# Minibinder Mutants Against a Thermococcus Mrr Domain Protein

The target is a restriction endonuclease type IV Mrr domain-containing protein from Thermococcus.

Target sequence: MSPIKVKTLTRQIIALADELGFKAVPEYRTPDGTRIDVAILESEEKVLAIELEASFKWFPQRVLYDVVKAHRAGFPELWIVTPFKASPGWVLSYAEEIGLRVRLIDEKETLGELGTFLGRSVFLPGDQV

Starting binder: SALRAYLLKAIEIVKENRYSENFPDIAQQVLGKVFLLVALEMSLEKTEEFMRKSNEAGADADKVIALYRETLREVDAQ

Predicted complex (target, then binder):
């Protein structure tokens, strides 16, 4: 995912979360000194962590690092947004071992999935034209 | 610790499977478990260093074993 696409998608995530009554915090700083790309909160409750992975070279270790960051920060669920459609099933199994729900989400489906997850149909910016 | 125990197993798994046609897949699964335990038990700095070193090692069995042995020494020094 290019830097331009990351910035655009981040703005769209923030706008959608705000519309639905949630707070989206970009570059969420954890107590460990790490950063999560976008954190979704509801009245200060941690709802969803989102990592936007634009890597041209897919690494299982990078996915698992995102898992640990979200787990240590106290999030119940992590989405890894990536242009790659497949991941090894063992990645998700390891996340399950530590009690974190993880989903790999296609970048094109992110806003639709977020709207469903937060409790309403997504009104995508491009759909209004 | 769970990391220490698994590192010992991981080294043996890599040794036993290094010439298997399935080695790349086996090595990747083992590395995933090692990395998860590193991330849970070691500092952020050590975790990021491990990630970089594991990427540099790739599927080279000798480099992977060396990394796991180095990591084991670091665990014992904590």
């Amino acid at each position: 995912m290019s830097p331009i696409k990351v910035k655009t998608l981040t703005r769209q995530i923030i706008a959608l979360a705000d519309e639905l009554g949630f707070k989206a915090v970009p570059e969420y700083r954890t107590p460990d000194g790490t950063r999560i790309d976008v954190a979704i909160l509801e009245s200060e409750e941690k709802v969803l962590a989102i990592e936007l992975e634009a890597s041209f070279k897919w690494f299982p270790q990078r996915v698992l690092y995102d898992v640990v960051k979200a787990h240590r920060a106290g999030f119940p669920e992590l989405w890894i947004v990536t242009p790659f459609k497949a991941s090894p099933g063992w990645v998700l199994s390891y996340a399950e071992e530590i009690g974190l729900r993880v989903r790999l989400i296609d970048e094109k489906e992110t806003l639709g999935e977020l709207g469903t997850f937060l409790g309403r149909s997504v009104f995508l910016p491009g759909d209004q034209v | 610790s769970a990391l220490r125990a698994y590192l010992l197993k991981a080294i043996e798994i890599v040794k036993e499977n290094r010439y298997s046609e399935n080695f790349p897949d086996i090595a990747q699964q083992v590395l995933g478990k090692v990395f998860l335990l590193v991330a849970l038990e070691m500092s952020l700095e050590k975790t990021e260093e491990f990630m970089r070193k594991s990427n540099e090692a790739g599927a080279d069995a000798d480099k992977v074993i060396a990394l796991y042995r180095e990591t084991l020494r670091e665990v014992d020094a904590q």

All structures and binding outcomes here are computed predictions, with no measurements behind them.

## 1. F35L

Binder F35 lies in helix 2, with unknown contacts because the starting design has no reliable pose. Is F35L worth synthesizing for tighter binding?

Prediction: No, it is expected to bind worse. The mutant also lacks a reliable pose, so contacts cannot explain the drop.

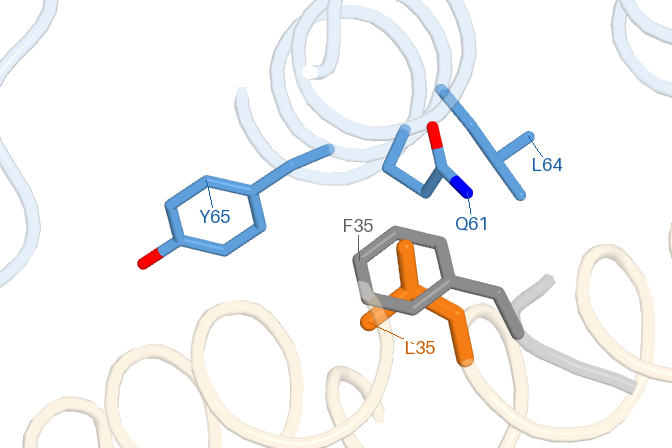
F35L near target Q61, L64 and Y65, with the old side chain gray, the new one orange and target residues blue. Dashes in these pictures mark polar contacts in a single prediction; only those that persist from model to model count as bonds in the text.

## 2. L40V

Binder L40, also in helix 2, has no established partners. Does L40V outperform the starting design?

Prediction: No, it underperforms in predicted binding. Its placement stays uncertain, leaving the cause open.

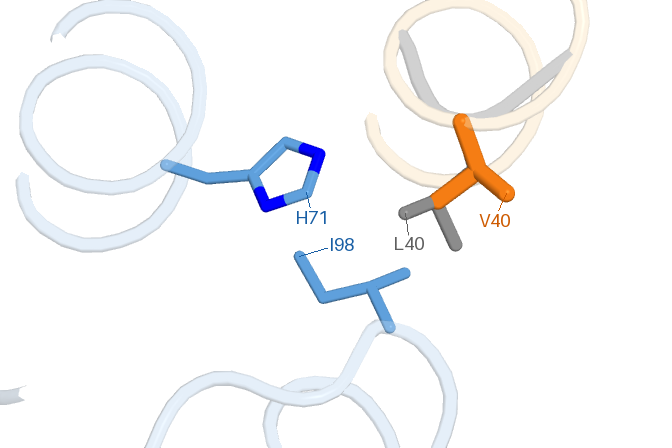
L40V near target H71 and I98, with the old binder laid onto the new pose.

## 3. Q28E and F35L

Neither helix 2 position has known contacts in the starting binder. Do Q28E and F35L make the association less stable?

Prediction: Yes, the modelled association weakens. No dependable pose emerges, and the effect of Q28E remains unclear.

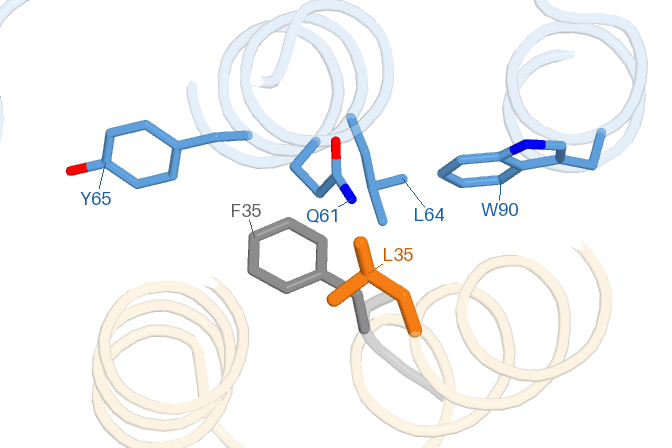
F35L in the double mutant, near target Q61, L64, Y65 and W90.

## 4. L31Q and L44M

Binder L31 sits in helix 2 and L44 in helix 3, both without known partners. Would a mutant with L31Q and L44M bind better or worse than the start?

Prediction: Better, as computed, and both mutations carry forward. A credible pose appears, with binder M44 against target D32, Y65, V68 and R72, while binder Q31 only grazes target Q61. Flexible methionine may suit this patch, but neither mutation is tested alone.

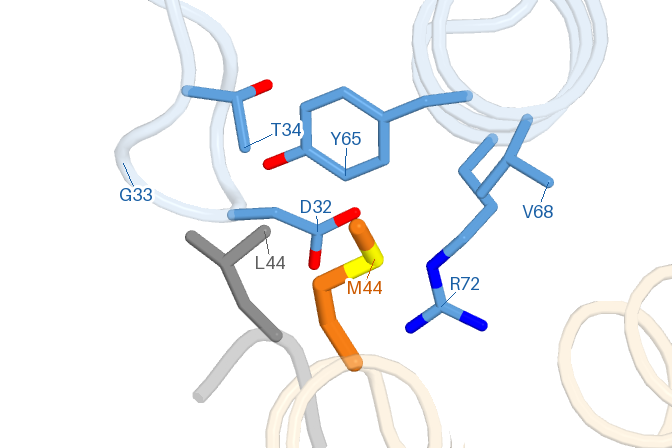
L44M among target D32, G33, T34, Y65, V68 and R72.

## 5. A39G

In helix 2, binder A39 rests on target V68, and its backbone hydrogen-bonds to target R72. Is A39G a good or bad idea for binding?

Prediction: A good idea: predicted affinity rises sharply, making this the best design so far. G39 gives up the V68 contact but keeps the backbone bond. Binder L36 shifts from target L64 to I98, and binder E48 now packs against target Y65. Removing the methyl group probably lets the helix settle more comfortably.

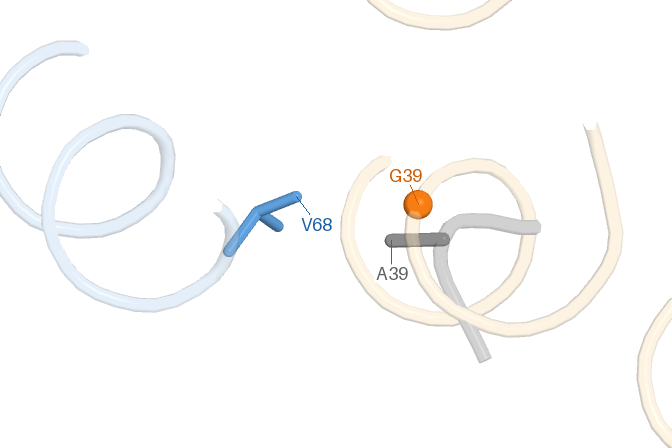
A39G beside target V68.

## 6. L40R

Binder L40 now lies against target H71 and I98. Is L40R worth making for tighter binding?

Prediction: Probably not; computed binding looks unchanged, and leucine stays. Arginine keeps both partners, perhaps through its hydrocarbon stem. Gains elsewhere, including a hydrogen bond from binder N55 to target Q61, may offset losses such as binder Q29's backbone bond to target Y94.

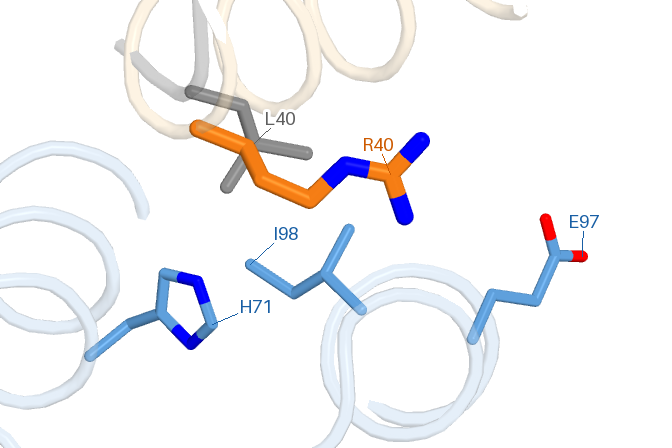
L40R near target H71, E97 and I98.

## 7. K33A and E48K

Binder K33 in helix 2 leans on target Y94 and forms a salt bridge with target E97. Binder E48 in helix 3 packs against and hydrogen-bonds to target Y65. Does K33A with E48K outperform the best design so far?

Prediction: No, it is predicted to bind far worse and can no longer be placed reliably. Removing the salt bridge and replacing Y65's hydrogen-bond partner could both contribute.

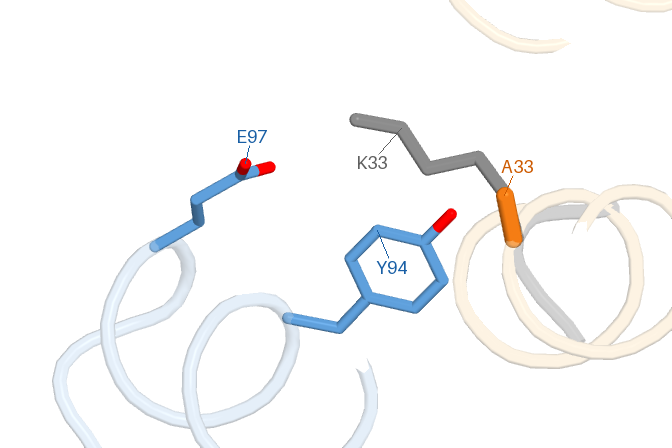
K33A near target Y94 and E97, with the mutant laid onto the earlier design's pose.

## 8. G32A

Binder G32 in helix 2 lightly brushes target L64, W90 and Y94. Does G32A make the association less stable?

Prediction: Yes, modelled stability falls. Alanine does contact target W90, but even a methyl group may crowd this close approach.

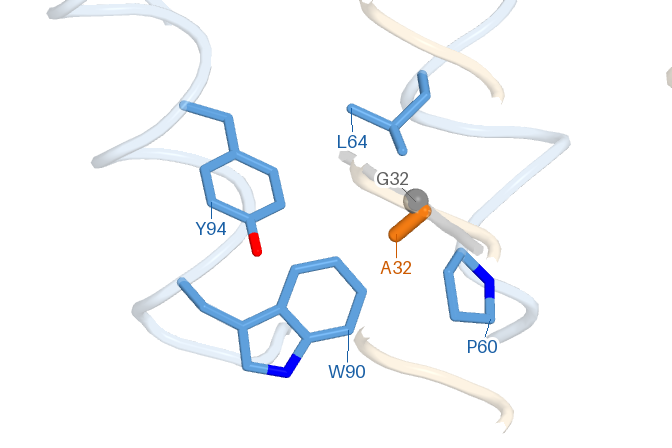
G32A among target P60, L64, W90 and Y94.

## 9. G39Y and M51T

Binder G39 bonds to target R72 through its backbone, while binder M51 in helix 3 covers target Q61 and Y65. Would G39Y with M51T bind better or worse than the best design so far?

Prediction: Worse binding is expected. Binder Y39 contacts target V68, H71 and R72, hydrogen-bonding to H71 and the R72 backbone. However, binder T51 has no lasting contact, binder L40 leaves H71, and binder M42 loses its backbone bond to R72. The ring may displace its neighbors, though losing methionine could also explain the decline.

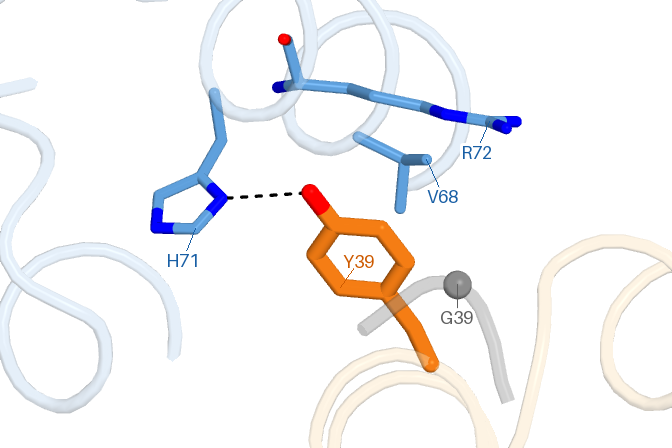
G39Y near target V68, H71 and R72.

## 10. K33M

Binder K33 touches target Y94 and pairs with target E97. Is K33M a good or bad idea?

Prediction: A bad idea; predicted binding drops. Methionine keeps the Y94 contact but cannot form the salt bridge, suggesting that the positive charge matters.

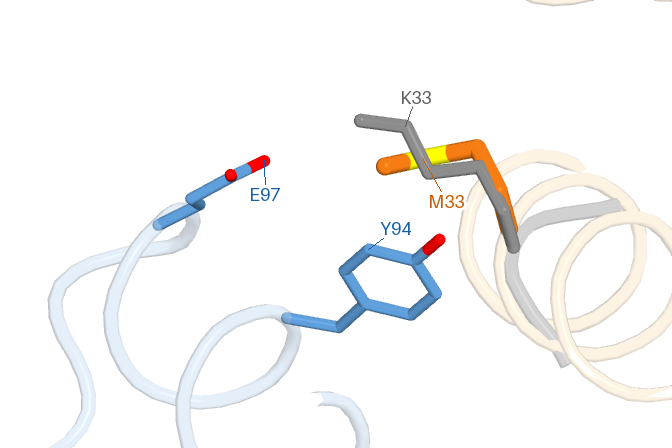
K33M beside target Y94 and E97.

## 11. Q29K and N55D

Binder Q29 in helix 2 rests on target W90 and makes a backbone hydrogen bond to target Y94. Binder N55 in helix 3 meets target W58. Is Q29K with N55D worth synthesizing?

Prediction: Probably not; modelled binding holds steady, and neither is kept. Binder K29 preserves both interactions, which plausibly need no side-chain amide. Binder D55 only skims target Q61, while binder L36 picks up target V67.

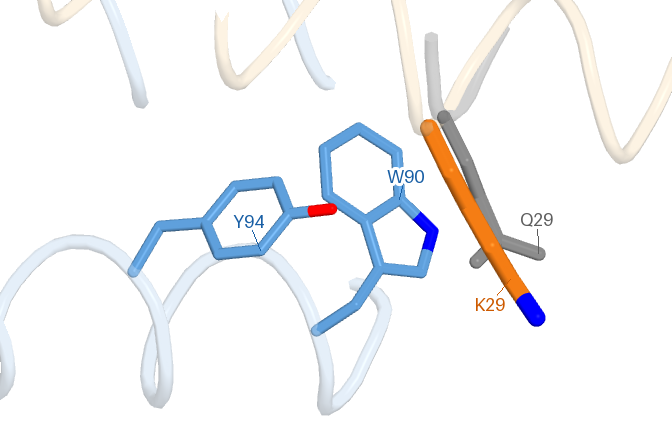
Q29K beside target W90 and Y94.

## 12. Q28W and M51N

Binder Q28 contacts target P60 and W90, and binder M51 contacts target Q61 and Y65. Does Q28W with M51N outperform the best design so far?

Prediction: No, its computed binding is weaker. Binder W28 retains only P60, and binder N51 makes no persistent contact. As with M51T, a short polar residue seems unable to replace methionine's packing, although neither mutant isolates that change.

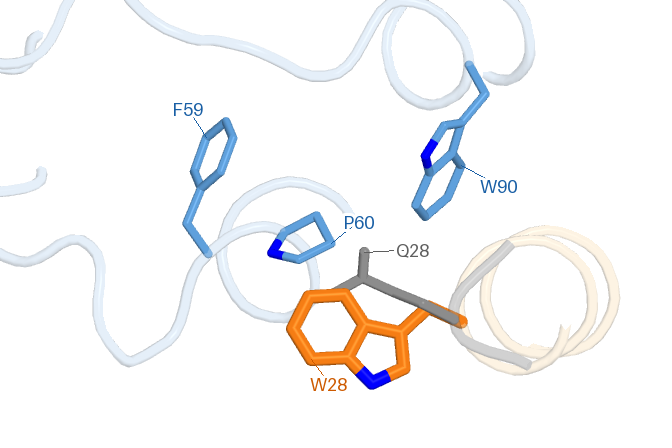
Q28W near target F59, P60 and W90.

## 13. M44A and T47G

In helix 3, binder M44 nestles among target D32, T34, Y65, V68 and R72, while binder T47 just reaches V68. Do M44A and T47G destabilize the association?

Prediction: Yes, it is predicted to be far less stable. A44 only grazes methionine's partners, and G47 has no steady contact. Binder M42 loses its backbone bond to target R72 as binder L40 gains one, and binder M51 leaves target Y65. Lost packing is a likely cause, and glycine may also loosen the helix.

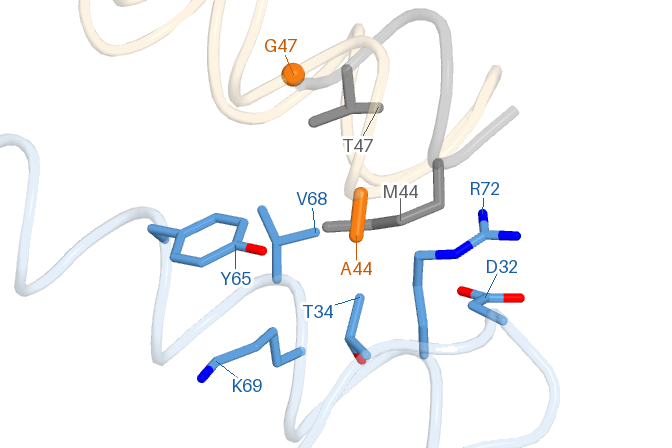
M44A and T47G near target D32, T34, Y65, V68, K69 and R72.

## 14. Q31S

Binder Q31 in helix 2 has no consistent target contact in the best design so far. Would Q31S bind better or worse?

Prediction: Better, as modelled, so Q31S carries forward. Serine makes no consistent contact either, so the contacts do not explain the gain.

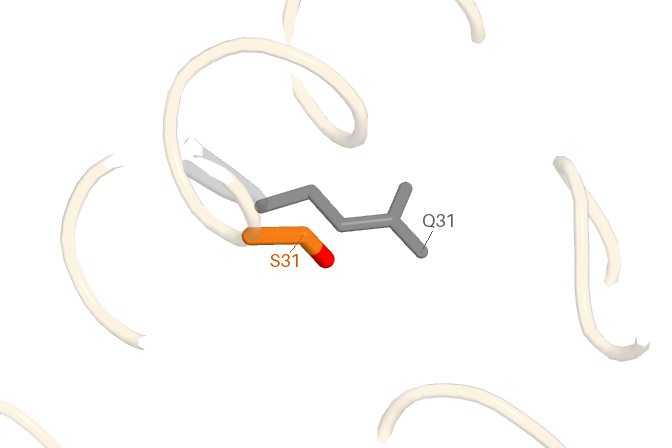
Q31S, with no target residue close enough to draw.

## 15. F35D and G39L

Binder F35 lies across target L64, Y65 and V68, and the backbone of binder G39 bonds to target R72. Is F35D with G39L a good or bad idea?

Prediction: A bad idea; expected binding falls steeply, and no trustworthy pose remains. Aspartate probably puts a charge against a hydrophobic patch, while leucine may crowd position 39.

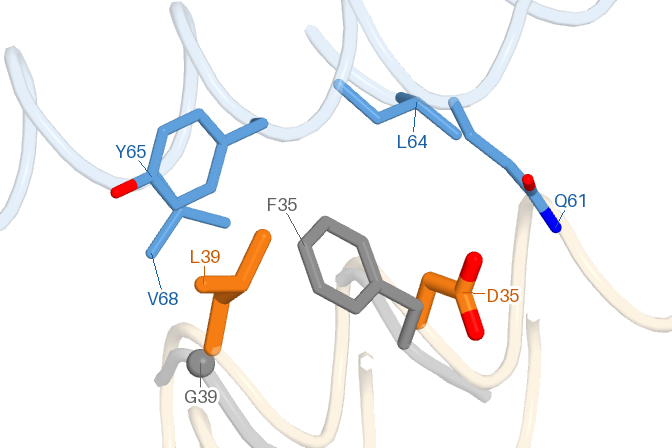
F35D and G39L near target Q61, L64, Y65 and V68, with the mutant laid onto the earlier design's pose.

## 16. G32A and M44R

Binder G32 skims target L64, W90 and Y94, while binder M44 fits against target D32, T34, Y65, V68 and R72. Is G32A with M44R worth synthesizing?

Prediction: No, it is predicted to bind far worse. Binder A32 meets target W90. Binder R44 hydrogen-bonds to the backbone of target D32 and G33 and contacts G33 and T34, but leaves Y65, V68 and R72. Binder F35 loses V68, while binder T47 gains Y65. G32A alone hurt less in an earlier background, suggesting that arginine adds to the damage.

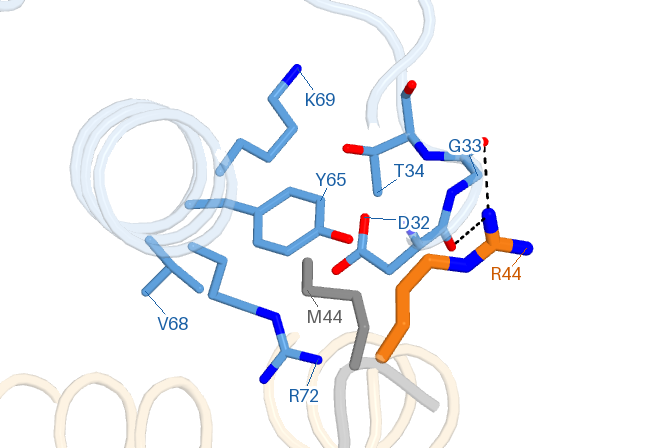
M44R among target D32, G33, T34, Y65, V68, K69 and R72.

## What the predictions favor

The best design overall is mutant 14, which differs from the start by L31S, A39G and L44M. It has a confidently modelled interface and far better predicted binding.

Final sequence: SALRAYLLKAIEIVKENRYSENFPDIAQQVSGKVFLLVGLEMSMEKTEEFMRKSNEAGADADKVIALYRETLREVDAQ

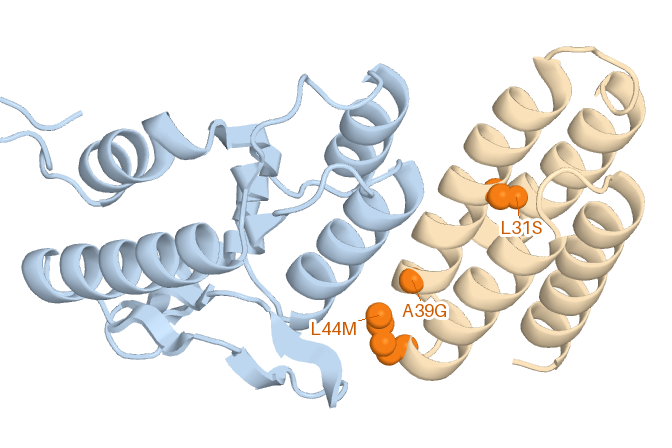
The final complex, with the target pale blue, the binder pale orange and side chains that differ from the start as orange spheres.

The predictions favor hydrophobic coverage of the target's helices by binder helices 2 and 3. Binder F35 covers target L64, Y65 and V68, with flexible M44 and M51 also reaching Y65. Binder L36 meets target Y94 and I98, and binder L40 meets target H71 and I98.

Around this core, they favor a positive charge at binder 33 facing target E97. Binder E48 hydrogen-bonds to target Y65, the backbones of binder G39 and M42 engage target R72, and binder Q28 and Q29 rest on target W90. Binder positions 29 and 40 appear to tolerate long, positively charged side chains.

Small residues fare best at binder 32 and 39 (glycine) and 31 (serine). The predictions argue against enlarging those glycines or neutralizing K33 and, on the less direct evidence of paired mutations, against short or charged replacements for the hydrophobic side chains at 35, 44 and 51.